# Designing a minibinder for an AraC family regulator

The target is an AraC family transcriptional regulator from Eubacteriales, possibly just one domain of it.

Target sequence: MHNIPLLNKGFEEVNPLICGWQSCDKGHFFGPASREYYLIHYVVSGSGVFERAGKRYPLSKDCLFLIRPYELTFYKADKENPWEYIWIGFDGSLVPDLLKNSGFSDDICTMHIPSLSTTFLSMKEVENLQHSSEIFLCGKIFEMFSYLSEEFSPTPKGSTTSVYCKRAKDYIMSNYANHISVESIANMLGIDRRYLCRIFYKYTGSTPQNFIVNYRLEKAAFLLSKHGYTVAEAGRSTGYDDIYNFSKMFKKKYGVPPSRYKNDS

Starting binder sequence: MPRRYKVFRYGDQIFIGARSDEGGHVAVAILEKVGDEWVPRDPPYRELPRSEQEELIRRFSDPVEEAKESGEPIAEPEIEEEE

A model of the two together, with the target as the first chain:
Amino acid sequence: MHNIPLLNKGFEEVNPLICGWQSCDKGHFFGPASREYYLIHYVVSGSGVFERAGKRYPLSKDCLFLIRPYELTFYKADKENPWEYIWIGFDGSLVPDLLKNSGFSDDICTMHIPSLSTTFLSMKEVENLQHSSEIFLCGKIFEMFSYLSEEFSPTPKGSTTSVYCKRAKDYIMSNYANHISVESIANMLGIDRRYLCRIFYKYTGSTPQNFIVNYRLEKAAFLLSKHGYTVAEAGRSTGYDDIYNFSKMFKKKYGVPPSRYKNDS
Amino acid sequence: MPRRYKVFRYGDQIFIGARSDEGGHVAVAILEKVGDEWVPRDPPYRELPRSEQEELIRRFSDPVEEAKESGEPIAEPEIEEEE
Repeated sequence: MHNIPLLNKGFEEVNPLICGWQSCDKGHFFGPASREYYLIHYVVSGSGVFERAGKRYPLSKDCLFLIRPYELTFYKADKENPWEYIWIGFDGSLVPDLLKNSGFSDDICTMHIPSLSTTFLSMKEVENLQHSSEIFLCGKIFEMFSYLSEEFSPTPKGSTTSVYCKRAKDYIMSNYANHISVESIANMLGIDRRYLCRIFYKYTGSTPQNFIVNYRLEKAAFLLSKHGYTVAEAGRSTGYDDIYNFSKMFKKKYGVPPSRYKNDS
Repeated sequence: MPRRYKVFRYGDQIFIGARSDEGGHVAVAILEKVGDEWVPRDPPYRELPRSEQEELIRRFSDPVEEAKESGEPIAEPEIEEEE
């Protein structure tokens, strides 16, 4: 059994707490046990059984099982072909959100996912690290969730038009202050620009370009009224290079120039 | 080494766990809510005499009663046994 000594670094979003691996003896078992963190095991070889909430899950090579905080669980290696597994334990404020797109749910605590074998096997490299173990494993947990997200999140293949529209809106909301175009949004989605404009209008009542313009102006109004930004600062902070164009577009939307809007708020 | 214990609640179950060198806390006594009552259950795959389980429940009665009052999953503070 290999347990890697980790410090609790207290990383906010994803915080590794334990890591290890073991080639189990025949019929080796652990539990019933509980803990205050998430724990994932990856089965490298062999077989065994995971038990949770009165249900048995026979598992073998390239399977994962998830243990949630406080949950009482039990697992046992096979008597004839005992498993080898790698485990990673972690907490963090982002973990619930990462799990939403991972294929795990209240009812799904195991999965077969061969694409994660390299990620988990490479976690063993941590034994050769002297002072970066926690950073290295934090990166490996994000890598694991990245692969789970690709496997189990909706893909453009078979996606509905409403999914494309949501992704376009999310992209605009994250990038509005940068140079973005309807073409760059369509390229990010892997769809035709004219198709994007058609579906976006159908589901939002606006073209993507008008949505960008309106979103920028709404953010600028917030900066003027709530954060004391100058007109020039609000324009630059929301993606306008030209203060006169900013003032013109702002007045068109709000009925007053930005300087008056700031004073009236 | 002194044993270290923690009381957990998850759903309709309360567990008294002993700290394990393999991580977490291994259940050594379980209470299950059946209707309005909390009924002792033997931990699966462990054979601790019922009298020892009842002694643990008595010893840790304060955190067990706090766990009964919880409406959500919790773990009470860890308690070190003096021995």

All structures and changes in binding described here come from computation, not experiment.

## 1. R9E and E22S

Problem: What happens when the binder takes R9E in its first strand and E22S in a loop?

Solution: Computed binding drops sharply, and the starting design remains the current lead. Binder Arg9 only grazes target Tyr70, while binder Glu22 rests against target Met1 and Phe30. The mutant cannot be placed reliably on the target, so the cost could lie in the charge reversal, the shorter loop side chain or both.

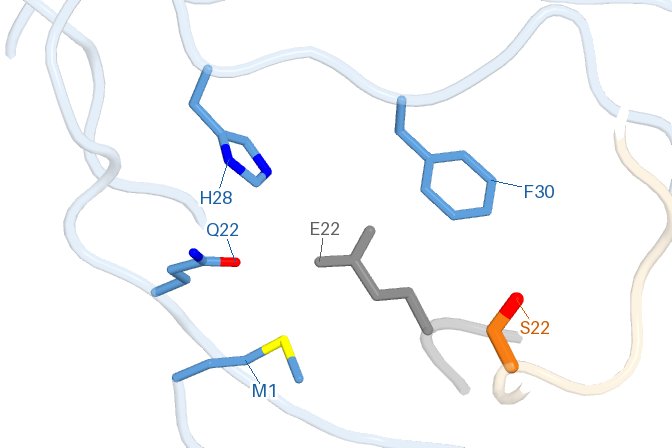
E22S near target Met1 and Phe30, with the old side chain gray, the new one orange and target residues blue. Throughout, dashed lines are the polar contacts of just the one model drawn; the text counts only contacts that most of the models share.

## 2. F15A, E22Q and R46Q

Problem: How does the binder fare with F15A in its second strand and E22Q and R46Q in loops?

Solution: This mutant is a better predicted binder and becomes the current lead, carrying all three mutations forward. Binder Ala15 still touches target Leu72, and binder Ile30 now joins it, perhaps using room freed by the lost ring. Binder Gln22 keeps glutamate's reach to target Met1 and Phe30 without the charge. Where binder Arg46 merely brushed target Gly31 and Pro32, glutamine hydrogen-bonds to the Gly31 backbone. Any of these may contribute.

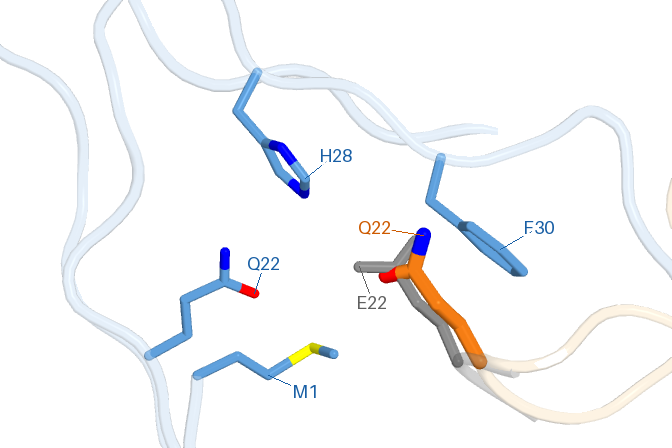
E22Q beside target Met1 and Phe30.

## 3. F8L, Q13L and A27S

Problem: What follows from F8L, Q13L and A27S, one in each of the binder's first three strands?

Solution: The mutant scores far below the current lead in predicted binding, with no dependable pose. Binder Phe8 lies against target Ser34, Arg35 and Tyr70, a surface leucine may cover less well. Binder Ala27 touches target Pro32 and shares a backbone hydrogen bond with it, so a hydroxyl might intrude there. Binder Gln13 hardly reaches target Leu72. The three effects cannot be separated.

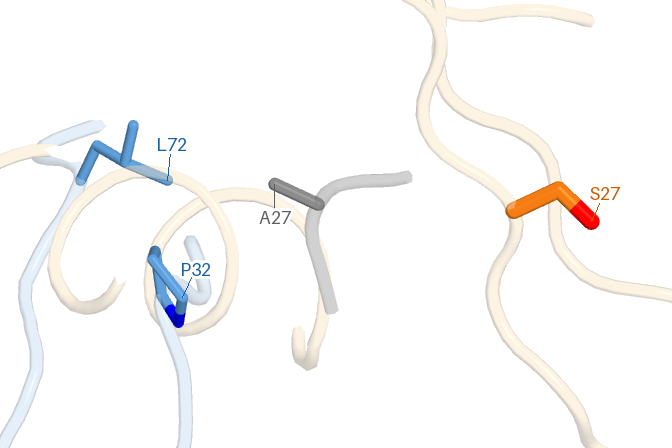
A27S near target Pro32 and Leu72, with the mutant overlaid on the earlier design's pose.

## 4. Y10D and S20D

Problem: What do two aspartates in the binder's strands, Y10D and S20D, do?

Solution: Computed binding goes down. Binder Tyr10 lies against target Tyr70 and Glu71. Aspartate keeps the Glu71 contact, forms a salt bridge with target Arg52 and hydrogen-bonds to the target Leu72 backbone, but gives up Tyr70. Binder Asp20 only skims target Phe30, where serine made firm contact. The pose shifts, and binder Gln22 trades target Met1 and Phe30 for a backbone hydrogen bond to Arg35. The new polar contacts apparently do not repay the lost packing.

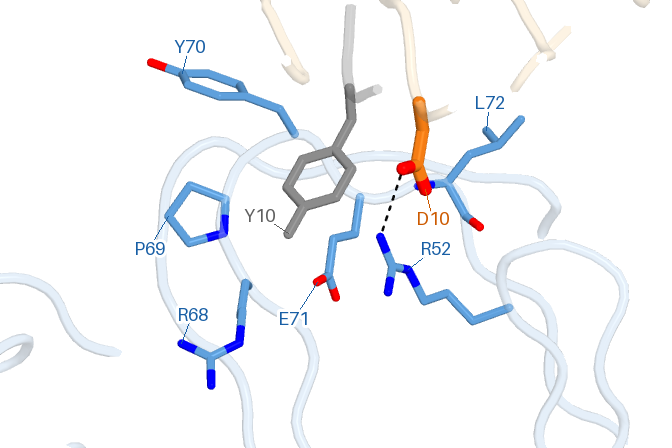
Y10D among target Arg52, Tyr70, Glu71 and Leu72.

## 5. F8L and Y10F

Problem: How does the binder respond to F8L and Y10F in its first strand?

Solution: It becomes a much poorer predicted binder, lacking a credible pose. In the current lead, both binder rings meet target Tyr70. Y10F removes only a hydroxyl, while F8L removes a flat aromatic face. Both mutants containing F8L lose their pose, which suggests that the ring matters, although F8L is never tested alone.

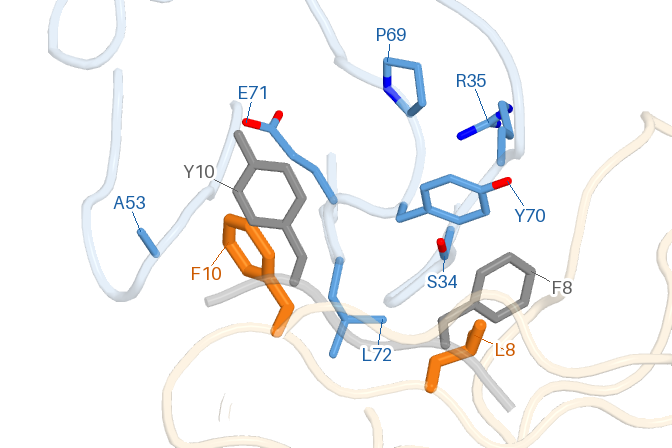
Y10F and F8L near target Ser34, Arg35, Tyr70 and Glu71.

## 6. S20E and I74T

Problem: What is the effect of S20E in the binder's second strand with I74T in a loop?

Solution: Predicted binding falls below that of the current lead. Binder Ser20 sits against target Phe30, but glutamate finds no lasting partner. Binder residue 74 only brushes target Tyr70, whether isoleucine or threonine. The visible loss is thus at position 20, where a long acidic side chain may suit the aromatic neighbor poorly, though I74T could also matter.

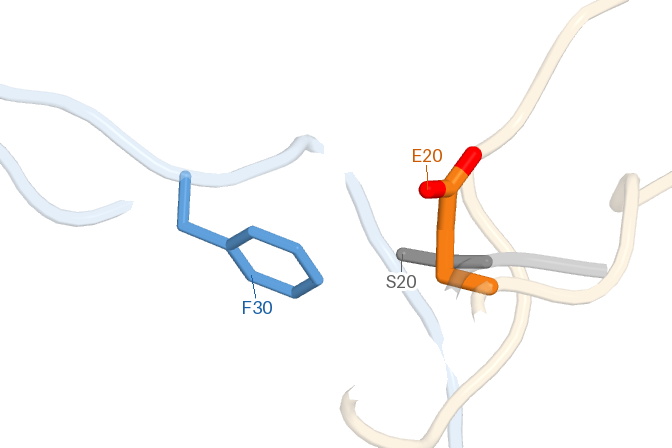
S20E near target Phe30.

## 7. Y45M and I74M

Problem: Can methionine stand in at two binder loop positions, through Y45M and I74M?

Solution: Computed binding goes down steeply, and no reliable complex emerges. Binder Tyr45 nestles against target Phe29 and Phe74, whereas binder Ile74 makes just a glancing contact with target Tyr70. Replacing a rigid ring with a flexible chain beside two phenylalanines is the likelier cause, but it is not isolated.

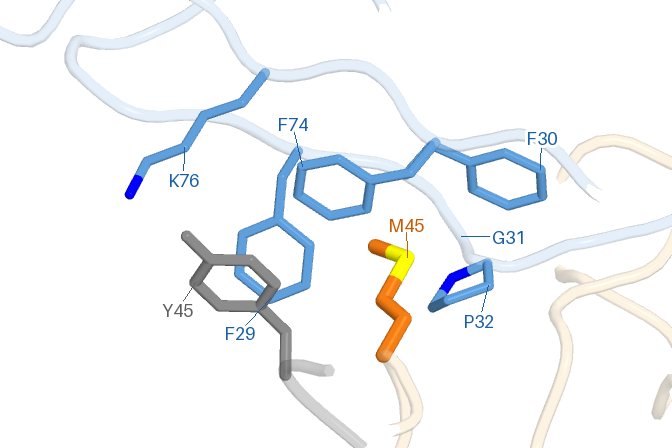
Y45M near target Phe29 and Phe74, with the mutant superimposed on the earlier design's pose.

## 8. V26Y and A75V

Problem: What comes of larger side chains, with V26Y in the binder's third strand and A75V in a loop?

Solution: The result is a far poorer predicted binder whose placement is uncertain. In the current lead, binder Val26 meets target Phe30, and binder Ala75 fits against target Glu36 and Tyr70. Since these small residues already reach the target, extra bulk at either may cause crowding.

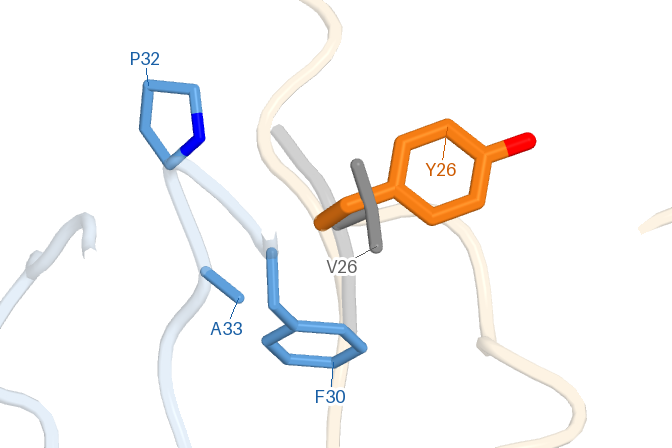
V26Y near target Phe30, Pro32 and Ala33.

## 9. Y10H, H25L and Y45A

Problem: How do the binder's strand mutations Y10H and H25L combine with the loop mutation Y45A?

Solution: Together they lower computed binding. Binder His10 retains target Tyr70 and Glu71, and binder Leu25 preserves the backbone hydrogen bond to target Ser34. Binder Ala45, however, loses target Phe74 and scarcely reaches Phe29. Binder Lys6 and Ala75 also stop packing against target Glu36, although binder Arg19 gains a salt bridge to it. The missing ring at 45 is a plausible cost, mixed with these wider changes.

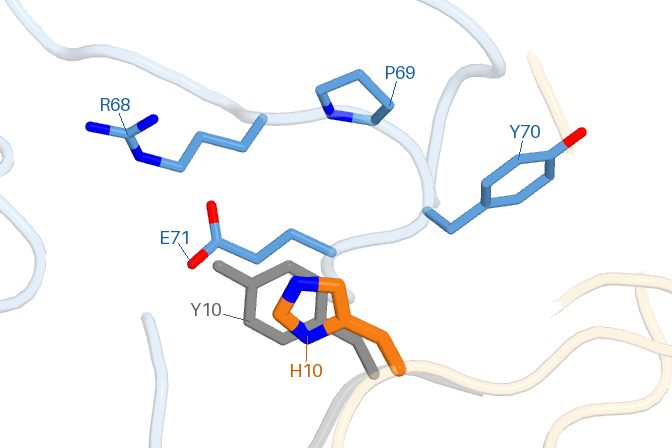
Y10H beside target Tyr70 and Glu71.

## 10. G24A and D42P

Problem: What happens with G24A in the binder's third strand and D42P in a loop?

Solution: Computed binding goes up, and the current lead takes on both mutations. Binder Gly24 only grazes target Ser34, Arg35 and Tyr37, while alanine's methyl group lets it settle against Phe30 and Arg35, possibly filling a small gap. Binder Ser20 and Gln22 stop packing on target Phe30, and binder Ile30 gains target Pro32. Neither aspartate nor proline at 42 holds a target contact, so any benefit there is presumably indirect, perhaps a stiffer loop.

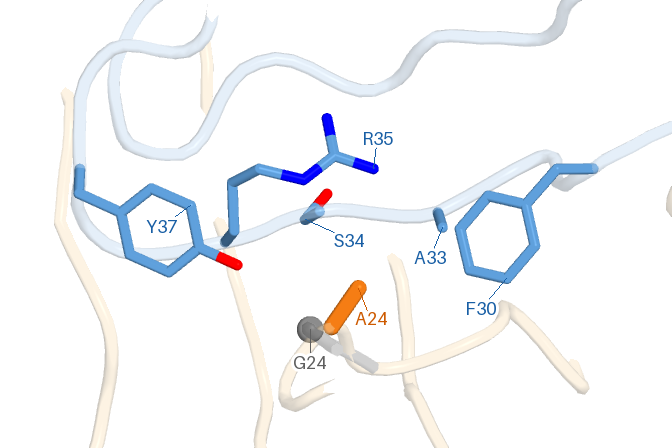
G24A between target Phe30 and Arg35.

## 11. R9Y and A24R

Problem: How does the binder fare with the strand mutations R9Y and A24R?

Solution: In predicted binding it scores far below the current lead, and its pose is unresolved. Binder Ala24 lies against target Phe30 and Arg35, so arginine may be too large there and would bring like charges together. Binder Arg9 has little contact with target Tyr70, yet both mutants replacing it lose their pose, so it may share the responsibility.

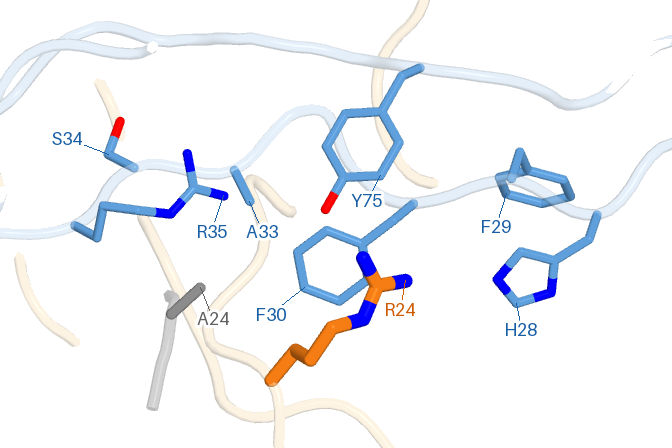
A24R near target Phe30 and Arg35, with the mutant overlaid on the earlier design's pose.

## 12. K6Y, P43L and A75D

Problem: What results from K6Y in the binder's first strand plus P43L and A75D in loops?

Solution: Computed binding falls a long way. Binder Lys6 forms a salt bridge with target Glu36, whereas tyrosine makes no consistent contact. Binder Asp75 loses alanine's contact with Glu36, perhaps through charge repulsion, and only skims target Tyr70. Binder Phe8 also slips off target Arg35 and Tyr70. The gains, including closer contact between binder Leu43 and target Pro32 and a salt bridge from binder Arg19 to Glu36, evidently fall short.

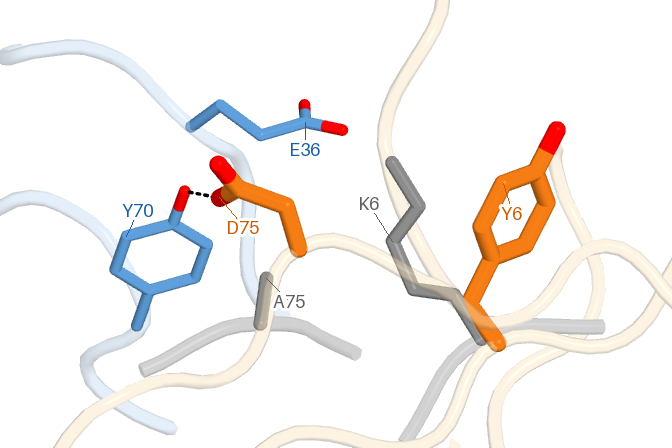
A75D and K6Y near target Glu36 and Tyr70.

## 13. H25Y and Q53S

Problem: What do H25Y in the binder's third strand and Q53S in its first helix do?

Solution: They yield a better predicted binder, and both pass into the current lead. Binder Tyr25 keeps histidine's backbone hydrogen bond to target Ser34, and position 53 has no steady contact before or after. Elsewhere, binder Phe8 gains target Glu36, binder Tyr10 gains target Arg68, and binder Gln22 hydrogen-bonds to target Asn3, while contacts with target Met1, Arg35 and Lys76 are lost. The mutated residues' own contacts do not explain the improvement.

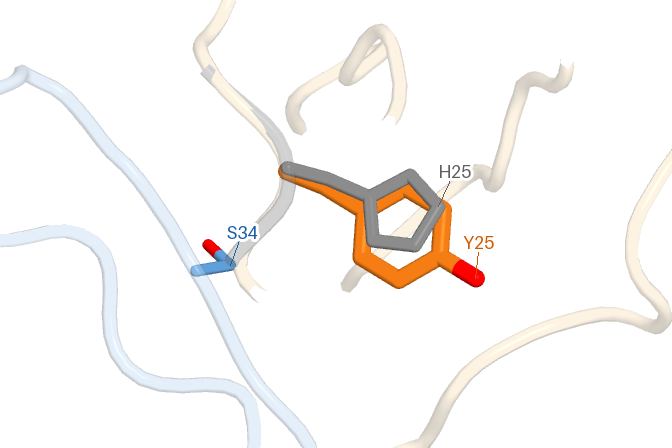
H25Y beside target Ser34.

## 14. Y10W and Y25L

Problem: How does the binder respond when Y10W and Y25L replace two strand tyrosines?

Solution: Computed binding goes down sharply. Binder Trp10 keeps target Arg68, Tyr70 and Glu71 and adds a hydrogen bond to Glu71. Binder Leu25 keeps its backbone bond to target Ser34 and now packs against it too. However, binder Phe8 exchanges target Arg35 and Glu36 for Leu72, and binder Lys6 stops packing against Glu36. Mutant 9, also carrying Leu25, shows similar changes, hinting that local gains can come at the expense of neighboring contacts.

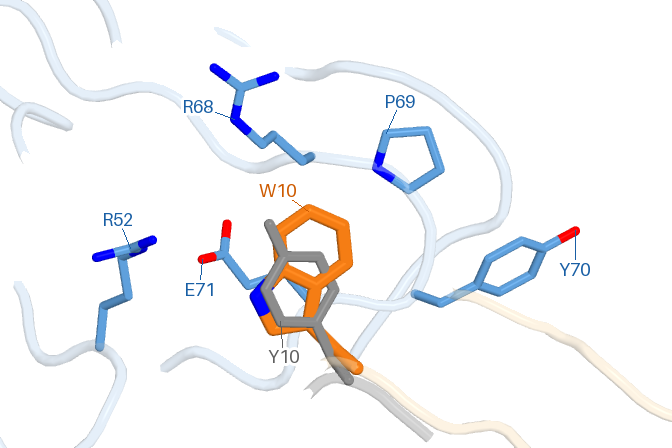
Y10W beside target Arg68, Tyr70 and Glu71.

## 15. K6R and S20D

Problem: What is the effect of K6R and S20D in the binder's first two strands?

Solution: Predicted binding is essentially unchanged, and the current lead stays. Binder Arg6 reproduces lysine's packing and salt bridge with target Glu36, suggesting that either positive residue serves. Binder Ser20 now only brushes target Phe30, as does aspartate, so there may be little to lose. Contacts with target Ile18, Arg35 and Tyr70 drop away elsewhere without a clear net cost.

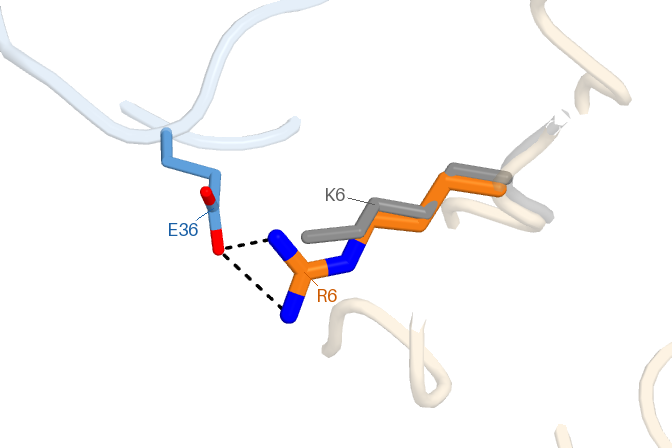
K6R beside target Glu36.

## What the predictions favor

The best design overall is mutant 13, which combines F15A, E22Q, G24A, H25Y, D42P, R46Q and Q53S. It is a far better predicted binder than the start, with a confidently modelled interface.

Final binder sequence: MPRRYKVFRYGDQIAIGARSDQGAYVAVAILEKVGDEWVPRPPPYQELPRSESEELIRRFSDPVEEAKESGEPIAEPEIEEEE

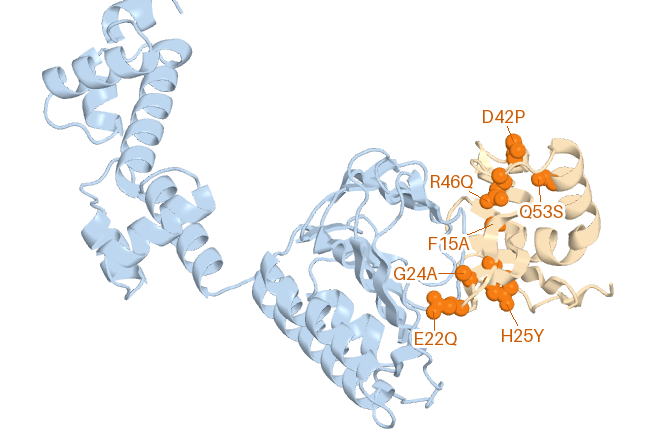
The final complex, with the target pale blue, the binder pale orange and side chains that differ from the start as orange spheres.

Because mutations come in groups, preferences at single positions are inferences. The predictions favor a binder strand whose backbone hydrogen-bonds to the target's loop, from binder residues 25 and 27 to target Ser34 and Pro32. Compact side chains suit this stretch: binder Ala24 and Val26 against target Phe30, and binder Ala27 against Pro32. Tyrosine is the favored residue at 25.

Around that strand, the models favor binder Phe8 and Tyr10 against target Tyr70 and its neighbors, and binder Tyr45 against target Phe29 and Phe74. Target Glu36 suits lysine or arginine at binder position 6 and alanine at 75. Binder Ala15 and Ile30 cover target Leu72, while binder Gln22 and Gln46 supply uncharged hydrogen bonds to target Asn3 and the Gly31 backbone.

The predictions argue against replacing the binder's aromatic residues at 8, 10 and 45 or its Arg9, adding bulk at 24, 26 or 75, and placing an acid beside target Glu36. A new hydrogen bond or salt bridge is not expected to help if it costs the surrounding packing.